Varying a minibinder against an MPN domain-containing protein

The target, an MPN domain-containing protein from Nitrospinota: MLNKEALEKIYSHAIQEYPDECCGIVTGDGMGITIVHKCTNIQNELHEKDPERYVRDARTAYHIDPKEMLNIFKDAEKKGLKVIAFYHSHPDHAAYFSQEDVDLAMFGDEPSYPDAEYIVVSLSNGKADEAASFKWDEAKKCFHKRLII

The starting binder, 71 residues in three helices: GQARKFSLNLYNKFFKAYKKSPKPRELLEKVRSVAKEAKEFLAKEAPTSRKVNQAISMFEVLIEDIEKKLQ

Co-folded model of the target and the binder:
């Protein structure tokens, strides 16, 4: 479960990117070291270049810059840290974990990151009004929603 | 997800080790070819899937970085 300081950085990032979705990655050691990596959502660039493949723009979709993701993964490995959360925001929509979000989190029937939280921040008029954590429940074989605010 | 995780693992292992190959340019060319085939396969499978498109964008980075090394 993310600490208050990490959550505040996530909310600030979501507010900063409004009305576009924000996205990012959180790494940590599970003991106190927690690093929030604010990522670039390149969805608008992709939508403009290839609208048939990338149908939505950044107001309703996100795409983490793959070079940033690779660098974050490399840096975490070097520091002995793990990915402990992914996050994104929903400008003017509820904190929902869509089937597409589930599909992205899964490889076949198994989660890619079984211990990670997926944080969704809902924004209304540029304020973080709702946030939820989605975490894999191995017993029920689904993501369990936990309200944060 | 796992397709994205697989691409990250391939990238890390490849760039840590390719110079130690007896034929590093040949290895670069082979991995580029495999990555291009994987990308083409994924593009056909689900052309609007966010999961698939994330994997495609990761393979594009791998291919681009290989091509820079081959220059």
């Amino acid at each position: 479960m993310l600490n208050k300081e990490a959550l505040e950085k996530i909310y600030s990032h979501a507010i900063q990117e409004y009305p576009d979705e924000c996205c990012g990655i959180v790494t940590g050691d599970g003991m106190g070291i927690t690093i929030v990596h604010k990522c670039t959502n390149i969805q608008n660039e992709l939508h403009e270049k290839d609208p048939e493949r990338y149908v939505r723009d950044a107001r309703t979709a996100y795409h983490i810059d793959p070079k940033e993701m690779l660098n974050i993964f490399k840096d975490a490995e070097k520091k002995g840290l793990k990915v402990i959360a992914f996050y994104h925001s929903h400008p003017d929509h509820a904190a929902y974990f869509s089937q597409e979000d589930v599909d992205l989190a899964m490889f076949g029937d198994e989660p890619s990151y079984p211990d990670a939280e997926y944080i969704v921040v809902s924004l209304s008029n540029g304020k973080a009004d709702e946030a939820a954590s989605f975490k894999w429940d191995e017993a029920k074989k689904c993501f369990h929603k936990r309200l944060i605010i | 997800g796992q397709a994205r995780k697989f691409s990250l693992n391939l990238y890390n292992k490849f760039f840590k080790a390719y110079k130690k190959s007896p034929k590093p340019r040949e290895l670069l060319e082979k991995v580029r070819s495999v990555a291009k085939e994987a990308k083409e396969f994924l593009a056909k499978e689900a052309p609007t899937s966010r999961k698939v498109n994330q994997a495609i964008s990761m393979f594009e980075v791998l291919i681009e970085d290989i091509e820079k090394k081959l220059q």

The site has a hydrophobic stretch, target Pro66, Leu70 and Phe73, bordered by target Lys67, Lys74 and Glu77. Binder Leu8 and Tyr11 on helix 1, with Met58 and Val61 on helix 3, cover that stretch. The start of helix 3 meets a more polar region, including target Arg53, Tyr54, His63, Glu100 and Asp103.

None of these binders was made or assayed; all structures and outcomes are computed. Each step mutates the best design so far, the incumbent, and is compared with it.

Step 1. The model says arginine in place of Leu42 greatly strengthens the interface. On binder helix 2, leucine has no lasting target contact, while arginine lies against target Arg53 despite their shared charge. The binder also shifts: its Arg4, Leu8 and Asn9 reach target Gly108, Tyr113 and Phe107 respectively, while its Leu8 and Tyr11 leave target Leu70. The gain may owe more to this reseating than to the arginine pair. Arg42 is carried forward.

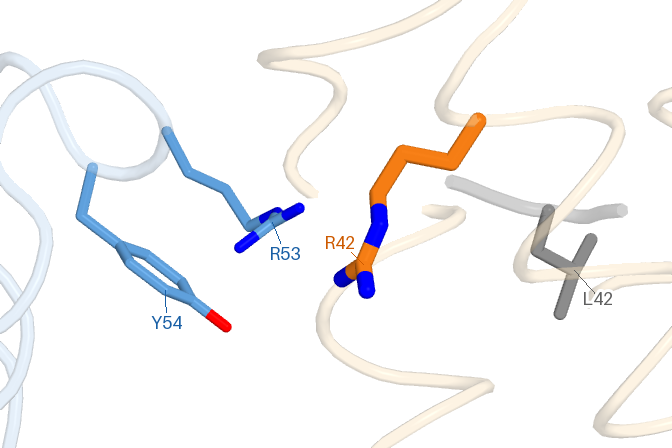
Arginine (orange) in place of binder Leu42 (gray), with target Arg53 and Tyr54 in blue. Only one of the repeated predictions is pictured each time, with dashes for its possible hydrogen bonds; some don't hold up in repeat predictions, and the text doesn't count them.

Step 2 logs alanine in place of Asn9, and predicted affinity is maintained. Both residues, on binder helix 1, touch target Phe107 and Ser112 and hydrogen-bond to that serine through their backbone. The asparagine amide therefore seems dispensable. The incumbent stays.

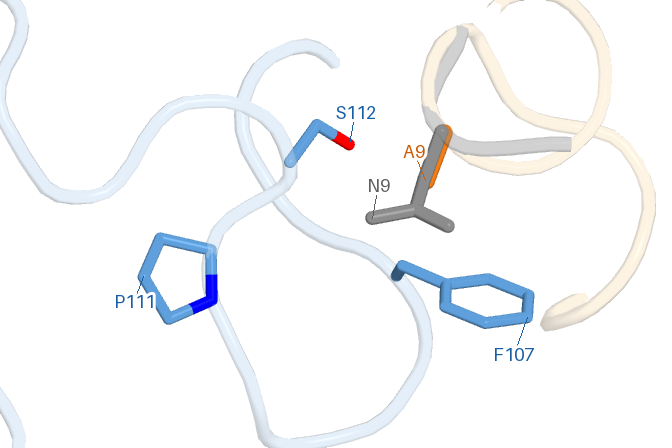
Alanine in place of binder Asn9, with target Phe107, Pro111 and Ser112.

Step 3. Histidine in place of Gln54: no real change in predicted binding. This helix 3 position lies against target His63 and Leu104 either way. Histidine adds a hydrogen bond to target His63, but binder Arg50 loses touch with target Tyr62, perhaps an even trade. Gln54 stays in the binder.

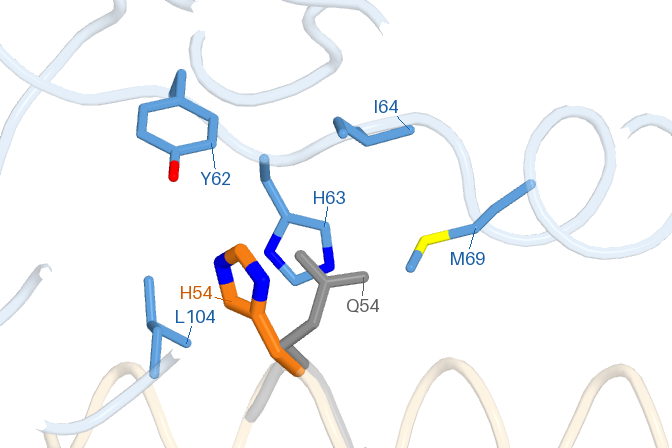
Histidine in place of binder Gln54, with target Tyr62, His63 and Leu104.

Step 4. Here is the call for tryptophan in place of Val61: predicted binding is sharply down. Both side chains reach from helix 3 to target Pro66, Lys67 and Leu70. Elsewhere, binder Gln54 gains a hydrogen bond, but binder Leu8 and Asn12 lose contacts with target Tyr113, and binder Phe15 leaves target Phe73. The bulky ring may lever helix 1 away. The mutation is dropped.

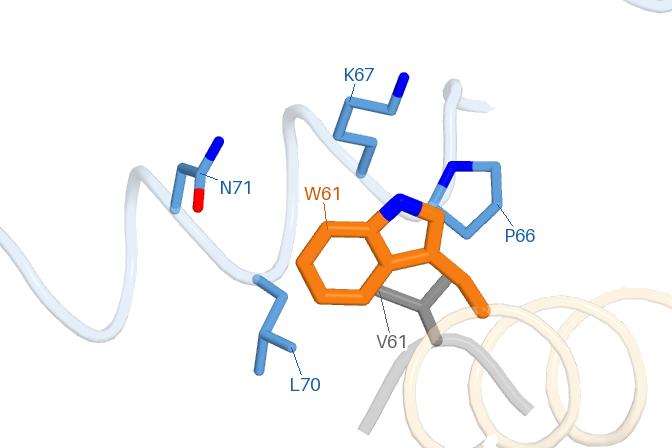
Tryptophan in place of binder Val61, with target Pro66, Lys67 and Leu70.

Step 5. The model says leucine in place of Val61, together with tryptophan in place of Lys69, greatly weakens the interface. In the incumbent, the valine covers the hydrophobic stretch and the lysine, also on helix 3, sits near the like charge of target Lys74. The variant cannot be placed reliably, so contacts offer no explanation and neither mutation can be blamed alone. Both are dropped.

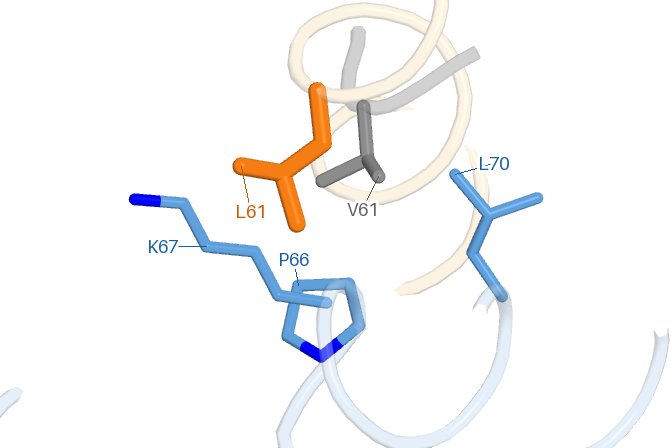
Leucine in place of binder Val61, laid onto the incumbent's pose, with target Pro66, Lys67 and Leu70.

Step 6 logs tryptophan in place of Asn12, and predicted affinity worsens. The helix 1 asparagine rests on target Tyr113 and hydrogen-bonds to it. Tryptophan meets target Phe73 instead, and binder Leu8 also loses the tyrosine. The new aromatic contact apparently cannot repay those losses, and the incumbent stands.

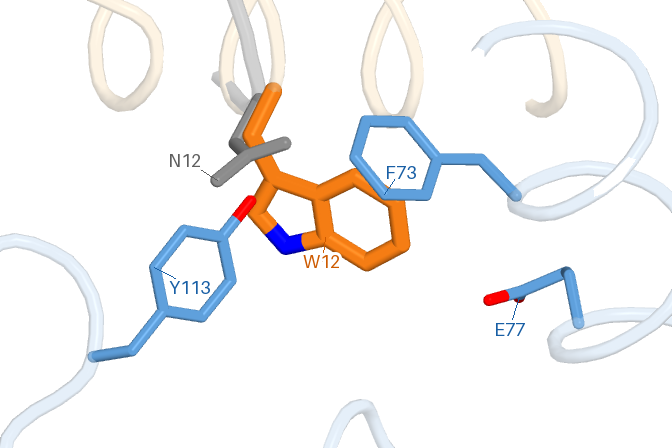
Tryptophan in place of binder Asn12, with target Phe73, Glu77 and Tyr113.

Step 7. Methionine in place of Arg4: essentially the same computed binding. Either side chain in this binder loop lies against target Gly108, which suggests that the contact needs no positive charge. Binder Gln54 slips off target His63 at no evident cost. The arginine stays.

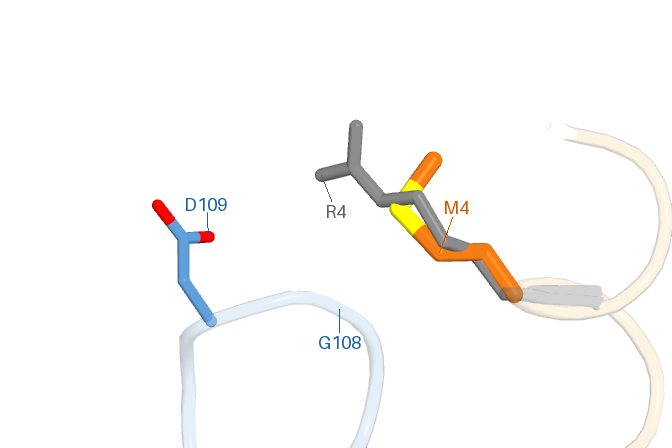
Methionine in place of binder Arg4, with target Gly108 and Asp109.

Step 8. The call for serine in place of Asn9 plus glutamate in place of Val61 is that predicted binding is flat. Serine still touches target Phe107 and hydrogen-bonds to target Ser112. Glutamate keeps valine's partners, target Pro66, Lys67 and Leu70, so a slender, flexible chain may fit where tryptophan does not. The two mutations could also mask each other. Neither is kept.

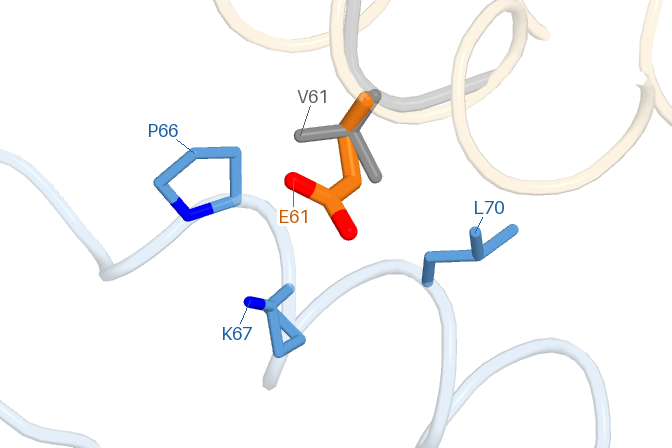
Glutamate in place of binder Val61, with target Pro66, Lys67 and Leu70.

Step 9. The model says glycine in place of Asn9 strengthens the interface. Glycine keeps the backbone hydrogen bond to target Ser112 but gives up target Phe107, which binder Leu10 and Lys13 now meet. Binder Arg4 gains a bond between its backbone and that of target Gly108, though binder Asn12 loses its bond to target Tyr113. Since alanine and the serine variant bring no gain, removing the side chain entirely may be what lets this target loop settle against helix 1. Gly9 joins the incumbent.

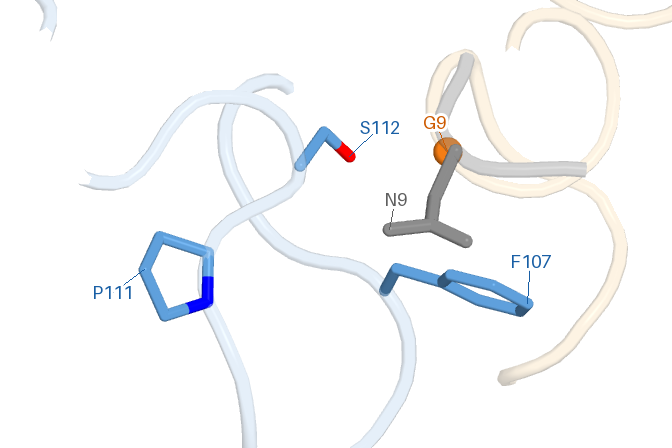
Glycine in place of binder Asn9, with target Phe107, Pro111 and Ser112.

Step 10 logs lysine in place of Arg4, with predicted affinity holding level. Lysine reproduces what arginine now does, including the backbone bond with target Gly108 and a salt bridge to target Asp109. Either positive side chain seems to serve, and the incumbent is unchanged.

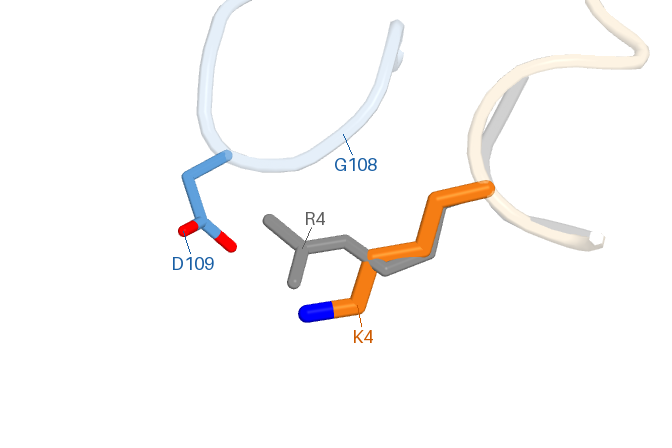
Lysine in place of binder Arg4, with target Gly108 and Asp109.

Step 11. Methionine in place of Leu8: a comparable binder, by prediction. Leucine touches target Met69, and the longer methionine also reaches target Phe73. Binder Asn12 regains its bond to target Tyr113, among other additions, but binder Gln54 loses target His63 and Ile64. The changes appear to cancel, so leucine stays.

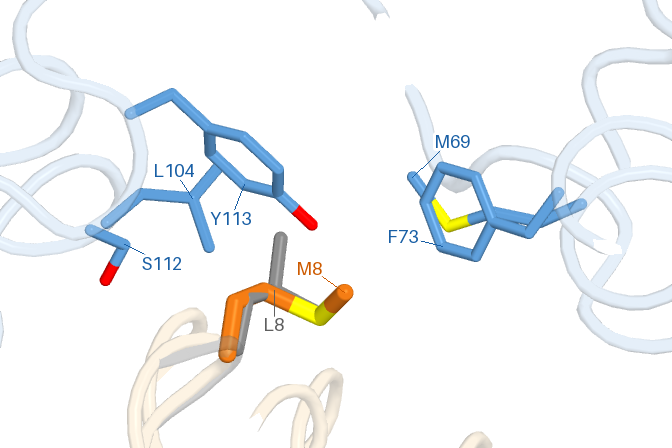
Methionine in place of binder Leu8, with target Met69, Phe73 and Tyr113.

Step 12. For asparagine in place of Thr48, the call is that modelled binding is flat. Threonine, in the loop before binder helix 3, leans on target Arg53, whereas asparagine only grazes target Glu52, Arg53 and Val55. That contact probably contributes little. The mutation is set aside.

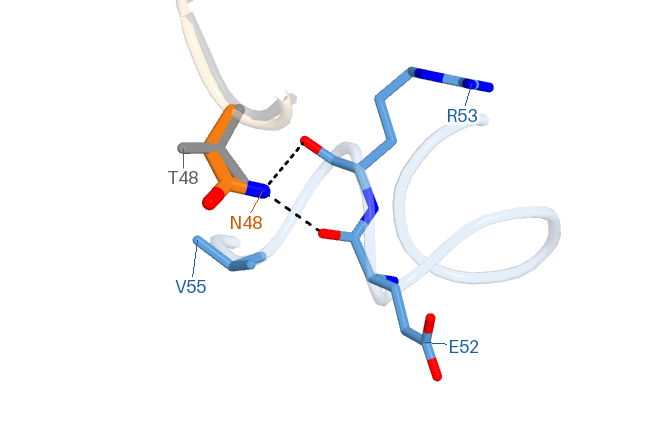
Asparagine in place of binder Thr48, with target Glu52, Arg53 and Val55.

Step 13. The model says phenylalanine in place of Tyr11, with methionine in place of Lys19, strengthens the interface. Both sit on helix 1. Tyrosine touches target Phe73, and phenylalanine, lacking the hydroxyl, adds target Leu70. Lysine touches target Glu77, and the uncharged methionine adds target Lys74. Binder Lys16 also gains a salt bridge to target Glu77, while helix 3 sheds some contacts. A less polar face plausibly suits this target helix, but the credit cannot be divided. Both mutations are carried forward.

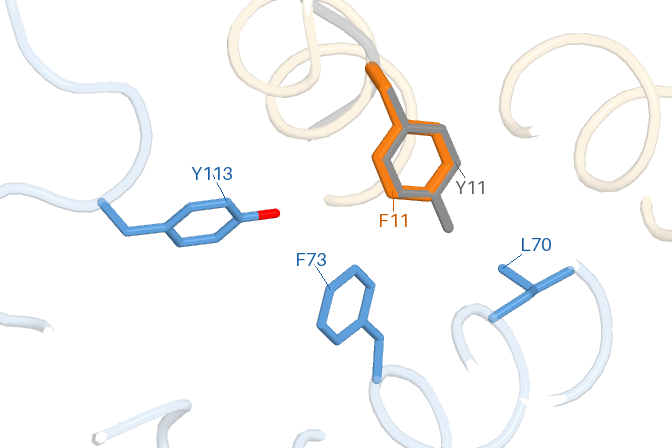
Phenylalanine in place of binder Tyr11, with target Leu70, Phe73 and Tyr113.

Step 14 logs histidine in place of Lys51, and expected affinity is maintained. The helix 3 lysine hydrogen-bonds to the backbone of target Asp103 and Met106. Histidine loses those bonds and rests against target Asp103 and Leu104. Binder Arg4 moves its salt bridge from target Asp109 to Asp103, which may compensate. The incumbent remains.

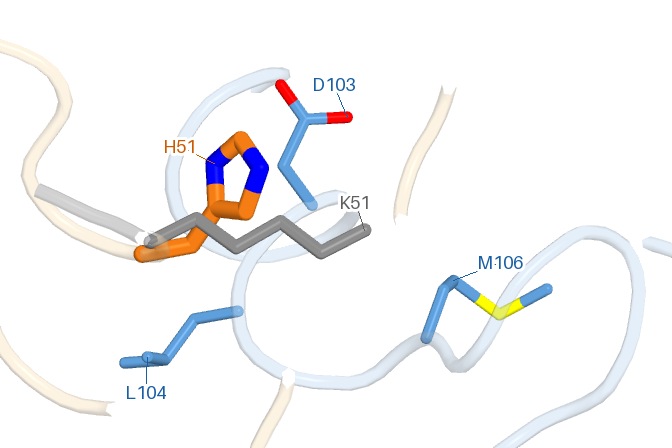
Histidine in place of binder Lys51, with target Asp103, Leu104 and Met106.

Step 15. Glutamine in place of Asn53: little change in predicted binding. Asparagine, on binder helix 3, lies against target Arg53 and Tyr54. The longer amide keeps the tyrosine contact and hydrogen-bonds to the arginine's backbone, but binder Lys51 loses its bond to target Asp103. With no net gain, asparagine stays.

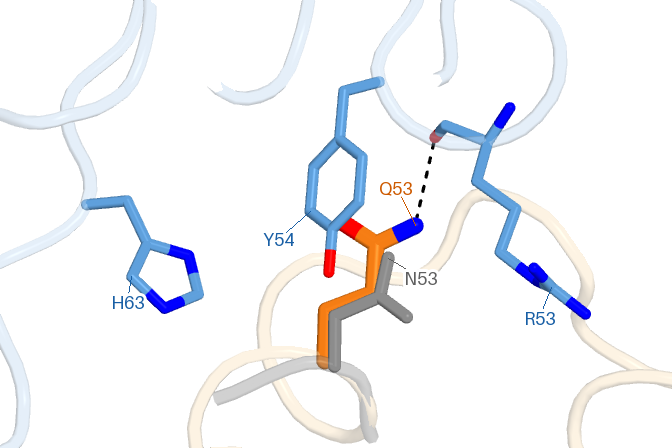
Glutamine in place of binder Asn53, with target Arg53, Tyr54 and His63.

Step 16. Here is the call for proline in place of Leu10 and serine in place of Pro24: computed binding is flat. Proline touches target Phe107 as leucine does, and binder loop position 24 has no lasting target contact in either form. Proline often disrupts helices, but may be tolerated this near the start of helix 1. Neither mutation is kept.

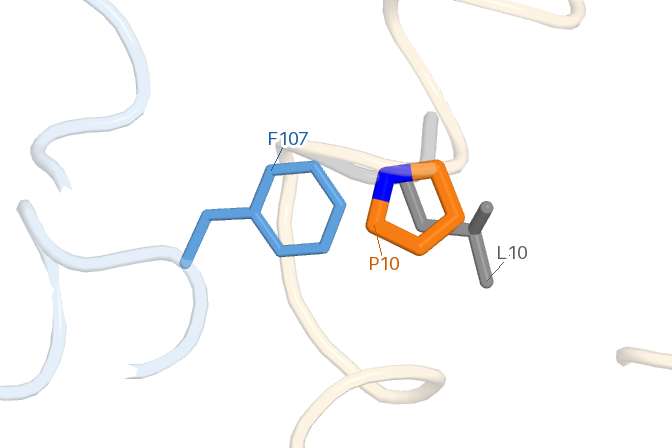
Proline in place of binder Leu10, with target Phe107.

Step 17. The model says phenylalanine in place of Arg50 leaves the interface about as strong. The helix 3 arginine forms a salt bridge with target Glu100 and bonds to the backbone of target Tyr62, but lies near the positive target Arg56. Phenylalanine simply rests on target Tyr62, Glu100 and Leu104. Ring contact and relief from repulsion may balance the lost bonds. The incumbent stands.

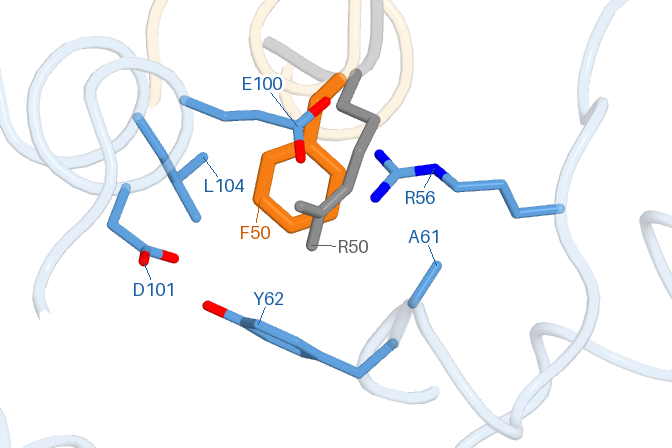
Phenylalanine in place of binder Arg50, with target Arg56, Tyr62, Glu100 and Leu104.

The best design of the series carries Gly9, Phe11, Met19 and Arg42. It is modelled with confidence and predicted to bind far better than the start.

Its sequence: GQARKFSLGLFNKFFKAYMKSPKPRELLEKVRSVAKEAKEFRAKEAPTSRKVNQAISMFEVLIEDIEKKLQ

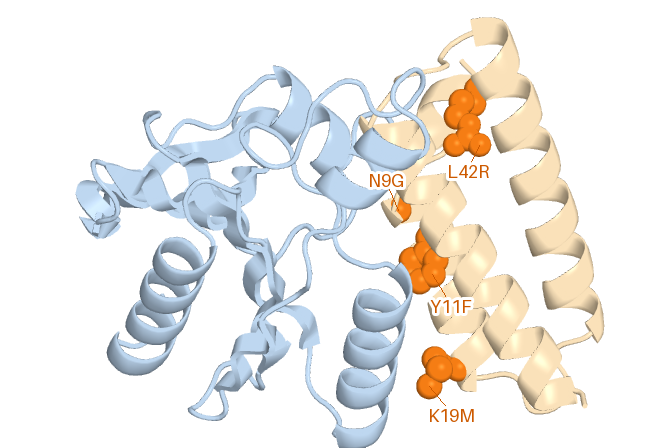
The final complex, with the target pale blue, the binder pale orange and side chains that differ from the start as orange spheres.

The predictions favor a binder that covers target Pro66, Met69, Leu70 and Phe73 with nonpolar side chains, here binder Leu8, Phe11, Phe15, Met58 and Val61. At the rim, binder Met19, favored jointly with Phe11, lies along target Lys74 and Glu77, which form salt bridges with binder Asp65 and Lys16 respectively. Beside target Phe107 and Ser112, they favor glycine at binder position 9 and asparagine over tryptophan at 12. Arginine at binder position 42, next to target Arg53, brings the one large predicted gain, along with a shift in pose.

Binder positions 4, 48, 50, 51, 53 and 54 carry polar or charged side chains, yet each tolerates the substitutions tried, and an added hydrogen bond there brings no predicted gain. The predictions argue against tryptophan at binder position 12 or 61, each of which costs helix 1 contacts with target Tyr113, and against pairing leucine at binder position 61 with tryptophan at 69.